The starting design was a 113-residue nanobody (VHH) that could not be placed reliably anywhere on its target, an NPC2-like protein from stingless bees (Meliponini). All structures here were computed rather than measured, and each change in binding reflects how a structure prediction rated that variant's interface. Residues are numbered sequentially along each chain, not by an antibody scheme.

Target sequence: MSKTVCELIPNTNTTIKIGFTIDKDVSKVTAVVHGIIMNISIPFPLPNPNACETADSGIQCPLKKGDTLYYKNTLTVLKSYPKVNVIVKWQLKDENNEDIICVLIPSRIK

Starting design: EVQLVESGGGVVQPGGSLRLSCVASRITSNSAIMAWYRQTPGNQRDWLATIIKEKYKDYADSVKGRFTVSRDNAKNTVYLQMNSLRPEDTALYYCRDFKRNYWGQGTLVTVSS

The first variant changed Y to R at position 56, in the binder's CDR2, and was predicted to bind more weakly than the start. An aromatic ring gave way to a flexible, positively charged side chain, but neither design had a dependable pose, so contacts could not explain the difference.

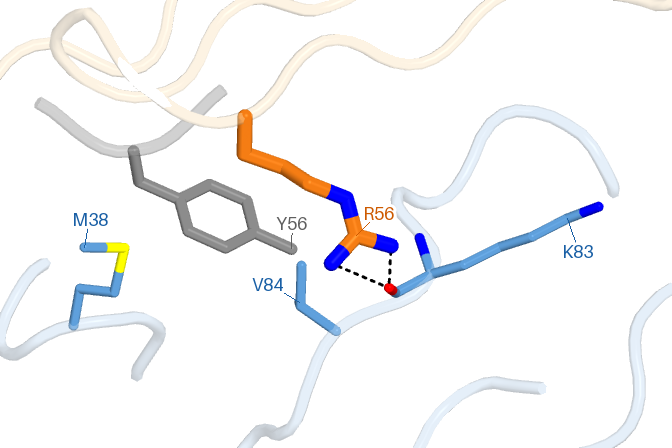
Y to R at binder position 56, with the old side chain in gray, the new one in orange and target residues M38, K83 and V84 in blue. These views use one predicted model apiece and draw its polar contacts as dashes; a bond that most other predictions lack is treated as absent in the text.

Changing Y to D at position 56 was also predicted to destabilize the complex. The pose remained uncertain, although a loss with either charge suggested that the ring was useful. The starting design remained the incumbent, the best design so far.

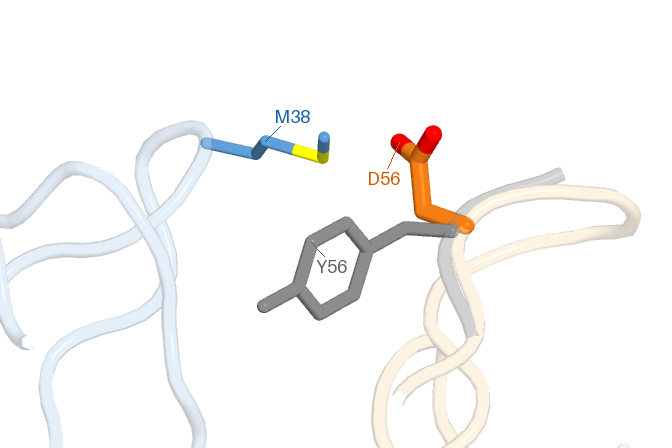
Y to D at position 56 with target M38, the old binder superimposed on the new pose.

The next variant combined I to V at position 52 in CDR2 with N to Y at position 101 in CDR3, and was predicted to bind far more tightly. A defined pose emerged. Binder V52 rested against target M38 and P82, while binder Y101 lay against target P43 and P45 and hydrogen-bonded to the P43 backbone. Valine suits such nonpolar neighbors, and aromatic rings stack well on proline, but neither substitution could be credited alone. Both were carried forward.

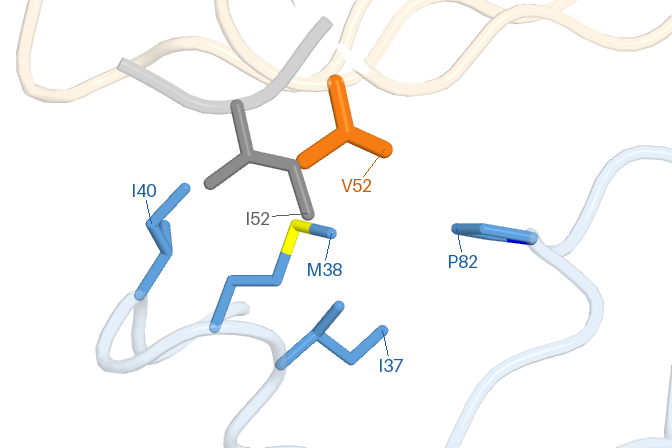
I to V at position 52, with target I37, M38, I40 and P82.

Replacing K with Y at position 53, in CDR2, was predicted to destabilize the complex greatly. The lysine had hydrogen-bonded to the backbone of target M38 and leaned on target I40. With tyrosine the pose became uncertain, perhaps because a rigid ring could not fit where the slender chain had lain.

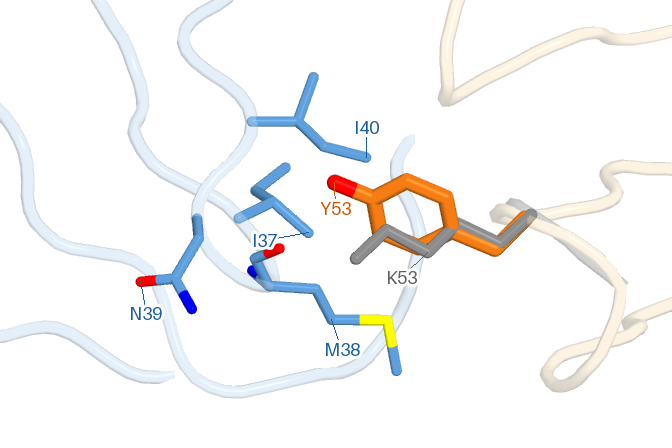
K to Y at position 53, overlaid on the earlier design's pose, with target I37, M38, N39 and I40.

A substitution in CDR1, I to M at position 33, was predicted to stabilize the complex. Isoleucine had touched target I37, I40 and I42, whereas methionine kept I37 and I42 and exchanged I40 for P82. The longer, unbranched chain probably helped by spanning two segments of the target. Although binder Y101 lost its hydrogen bond to target P43, this variant became the incumbent.

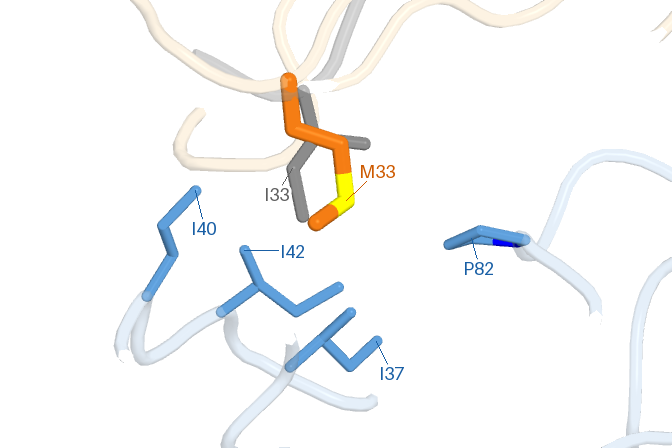
I to M at position 33, among target I37, I40, I42 and P82.

Pairing T to H at position 50 in CDR2 with Y to V at position 101 gave a variant predicted to bind much more weakly. In the incumbent, T50 had hydrogen-bonded to the backbone of target S80, and Y101 had covered target P43 and P45. The variant had no reliable placement, and this comparison could not divide the loss between the two substitutions.

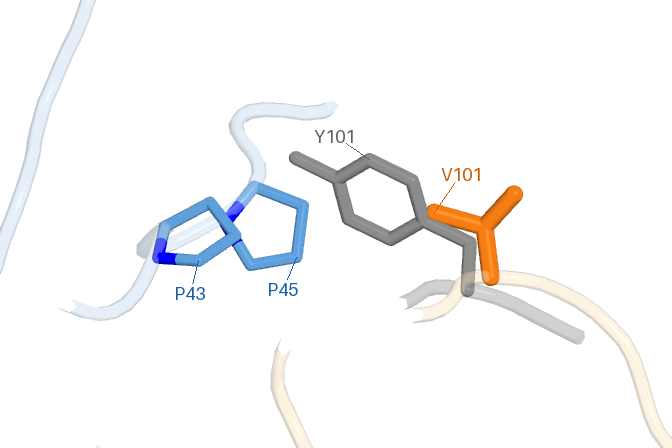
Y to V at position 101, overlaid on the earlier design's pose, with target P43 and P45.

Together, M to A at position 33 and F to L at position 98, in CDR3, were predicted to destabilize the complex severely. Binder M33 had contacted target I37, I42 and P82, and binder F98 had sat against target I42, S80 and Y81. Shrinking both may have left the surface around target I42 poorly covered, and no clear pose survived.

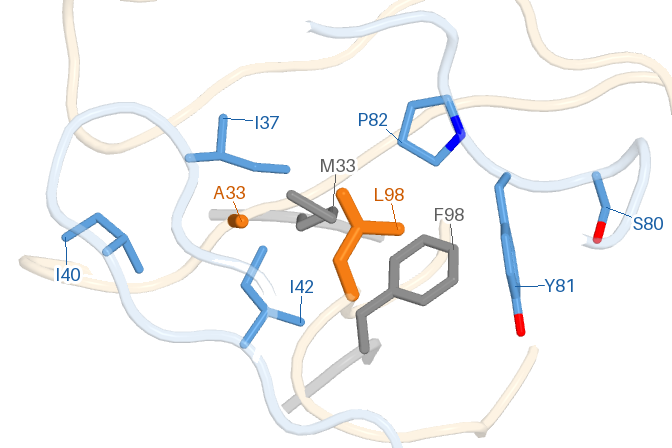
F to L at position 98 and M to A at position 33, with target I37, I40, I42, S80, Y81 and P82.

When M to A at position 33 came instead with K to R at position 53, predicted binding was again far weaker. Alanine lacks methionine's reach, and arginine keeps lysine's charge but has a broader tip that might not fit beside target M38 and I40. Either could have unsettled the pose, so the shared alanine was only a suspect.

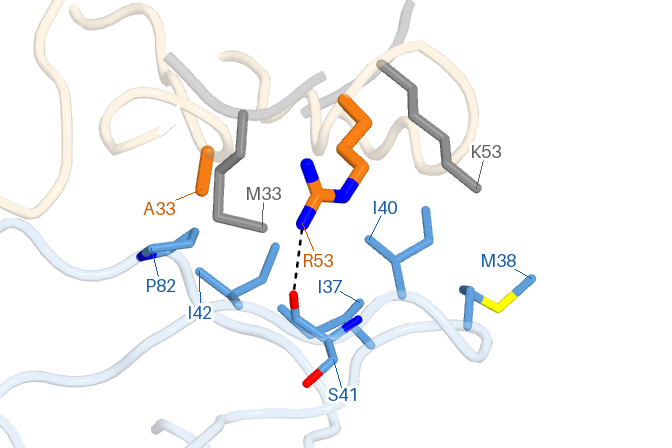
M to A at position 33 and K to R at position 53, with target I37, M38, I40, S41, I42 and P82.

The variant with V to P at position 52 was predicted to bind far more weakly. Valine had fitted against target M38 and P82, and with proline the binder could no longer be placed with confidence. Proline is also nonpolar, but it restricts the backbone and removes an amide hydrogen, which may have distorted CDR2.

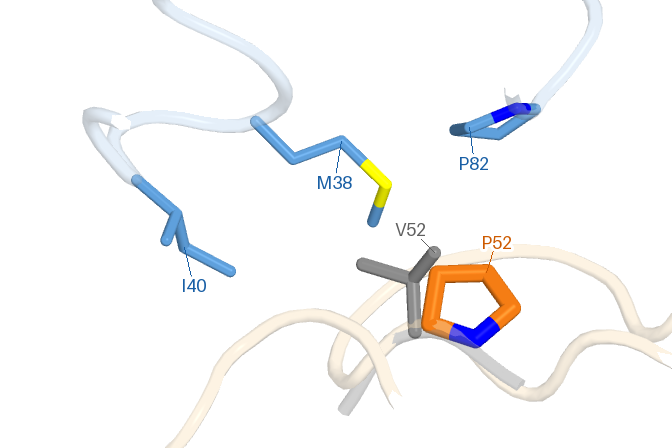
V to P at position 52, overlaid on the earlier design's pose, with target M38, I40 and P82.

Changing V to A at position 52 was likewise predicted to destabilize the complex greatly. The pose was lost, plausibly because a lone methyl group could not fill the space against target M38 and P82. Along with the proline result, this suggested a site sensitive to both size and shape, and V52 stayed.

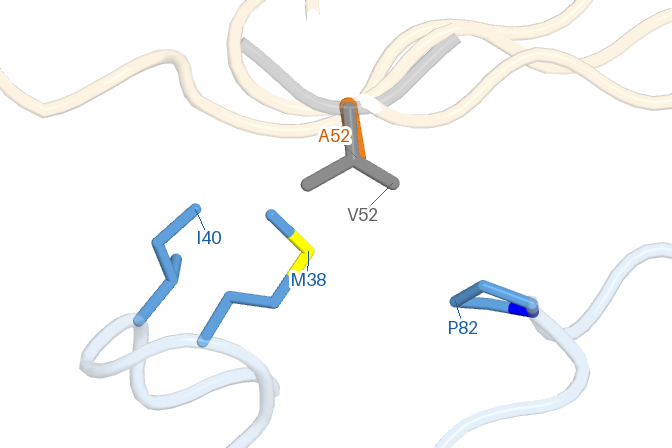
V to A at position 52, overlaid on the earlier design's pose, with target M38, I40 and P82.

Substituting M to F at position 33 left predicted binding essentially unchanged. The ring kept the contacts with target I37, I42 and P82 and added I40, and binder Y101 regained its hydrogen bond to target P43. Binder A32, however, lost its own contact with target I40. The gains and losses may have offset each other, and the incumbent kept M33.

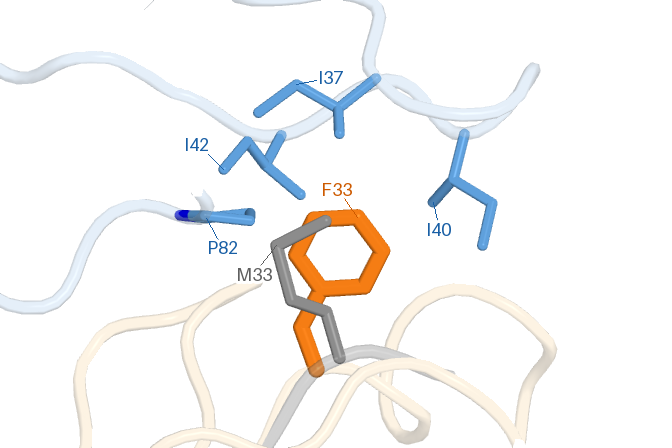
M to F at position 33, among target I37, I40, I42 and P82.

In CDR2, D to E at position 58 was predicted to weaken binding sharply. The aspartate had formed a salt bridge with target K83. Glutamate carries the same charge on a chain one methylene longer, yet it gave no dependable pose, implying that the geometry of the acid mattered.

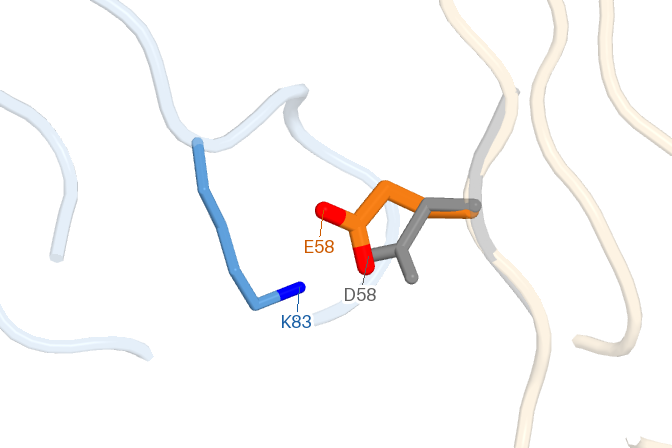
D to E at position 58, overlaid on the earlier design's pose, with target K83.

With D to L at position 58, the complex was also predicted to be much less stable. Leucine branches as aspartate does but cannot pair with the charge of target K83, and the placement again became uncertain. The position appeared to need both short reach and negative charge.

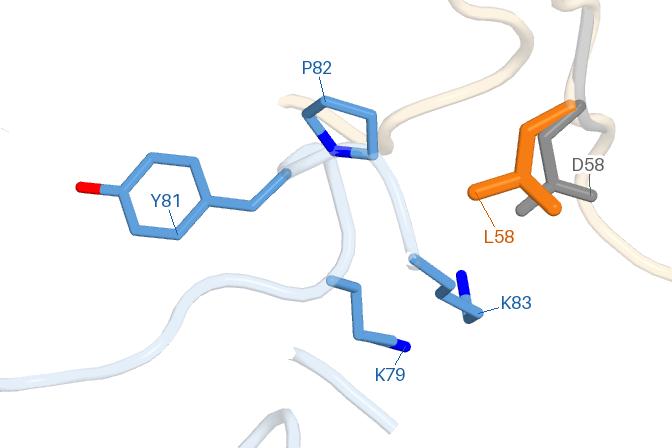
D to L at position 58, overlaid on the earlier design's pose, with target K79, Y81, P82 and K83.

Made alone, T to H at position 50 was predicted to destabilize the complex strongly. The bulkier imidazole probably could not sit where threonine had hydrogen-bonded to the backbone of target S80. This substitution was therefore enough to lose the pose even with binder Y101 intact.

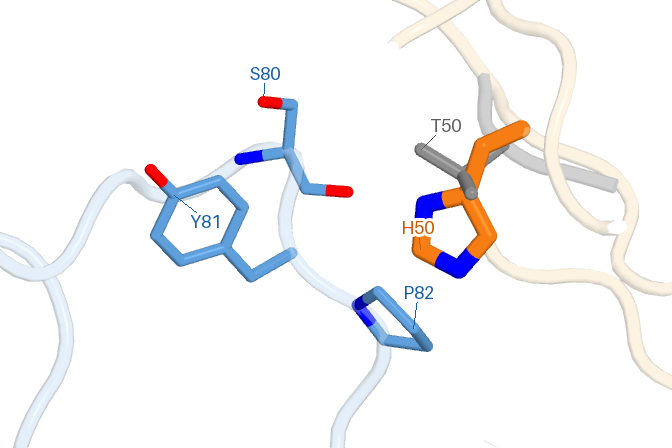
T to H at position 50, overlaid on the earlier design's pose, with target S80, Y81 and P82.

A variant carrying R to Y at position 100, in CDR3, was predicted to bind more tightly. Neither side chain touched the target consistently, so direct contacts did not explain the gain. Neighboring Y101 did recover its hydrogen bond to the backbone of target P43, which hinted at an effect on the shape of the loop. This variant became the incumbent.

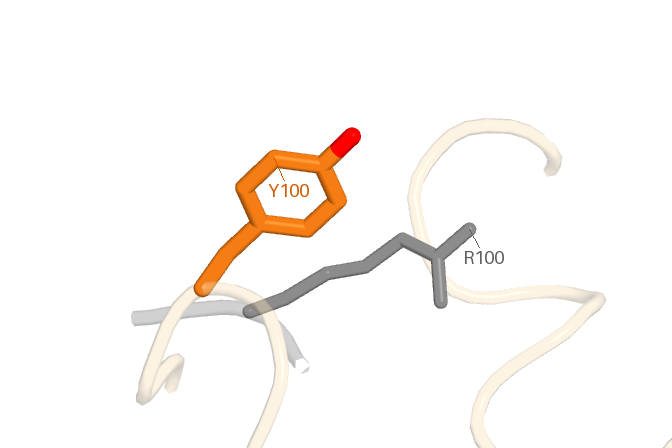
R to Y at position 100, with no target residue near enough to be drawn.

On that background, Y to V at position 101 was predicted to destabilize the complex. Tyrosine had supplied the hydrogen bond to target P43 and contacts with both P43 and P45, whereas valine made no lasting contact. It was presumably too short to reach the prolines, and Y101 was retained.

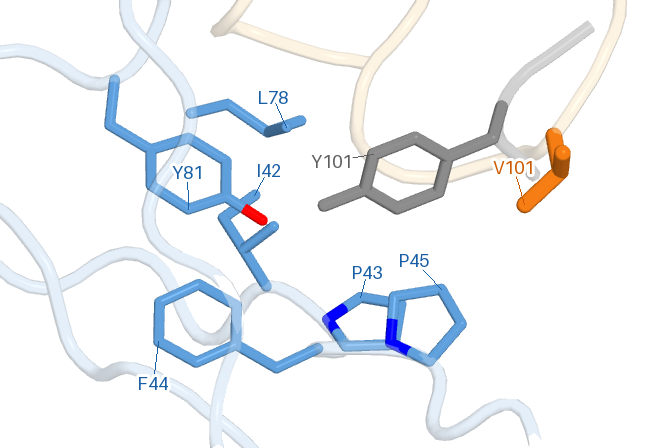
Y to V at position 101, with target I42, P43, F44, P45, L78 and Y81.

The best design overall carried I to M at position 33, I to V at position 52, R to Y at position 100 and N to Y at position 101. It had a confidently modelled interface and was predicted to bind far more tightly than the start.

Final design: EVQLVESGGGVVQPGGSLRLSCVASRITSNSAMMAWYRQTPGNQRDWLATIVKEKYKDYADSVKGRFTVSRDNAKNTVYLQMNSLRPEDTALYYCRDFKYYYWGQGTLVTVSS

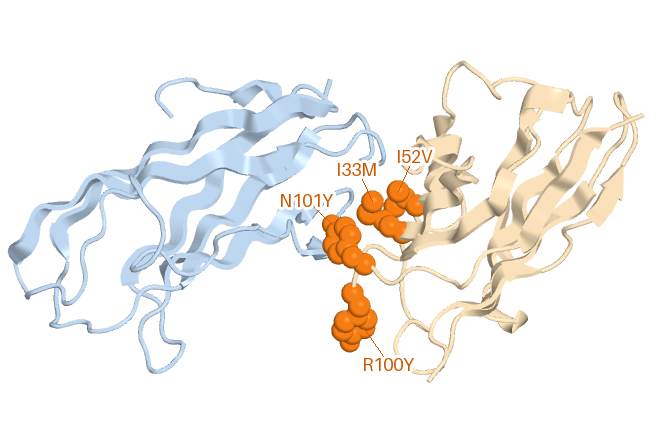
The whole final complex, with the target in pale blue, the binder in pale orange and the side chains that differ from the start as orange spheres.

The predictions favored a binder that covered two largely nonpolar stretches of the target, M38 to P45 and L78 to V84. Binder M33, V52, Y56 and F98 each touched both. Position 33 suited a large hydrophobic side chain, M or F, against target I42 and P82, and position 52 suited valine. Binder Y56 lay against target M38, P82 and V84 and hydrogen-bonded to the K83 backbone, which may explain the earlier preference for tyrosine there. Tyrosine was also favored at position 101, over the target's P43 and P45, and apparently for indirect reasons at position 100.

Around this core, the predictions favored keeping the polar contacts as they were: binder T50 and K53 to the backbones of target S80 and M38, respectively, and binder D58 to the charge of target K83. In the binder's framework, Y37 hydrogen-bonded to target S80 and W47 rested on target K79 and S80, though neither was varied. The substitutions to avoid were rings at positions 50 and 53, proline or alanine at 52, a charge at 56, a longer or uncharged side chain at 58 and valine at 101. Smaller side chains at 33 and 98 and arginine at 53 also looked risky, although they were tested only in pairs.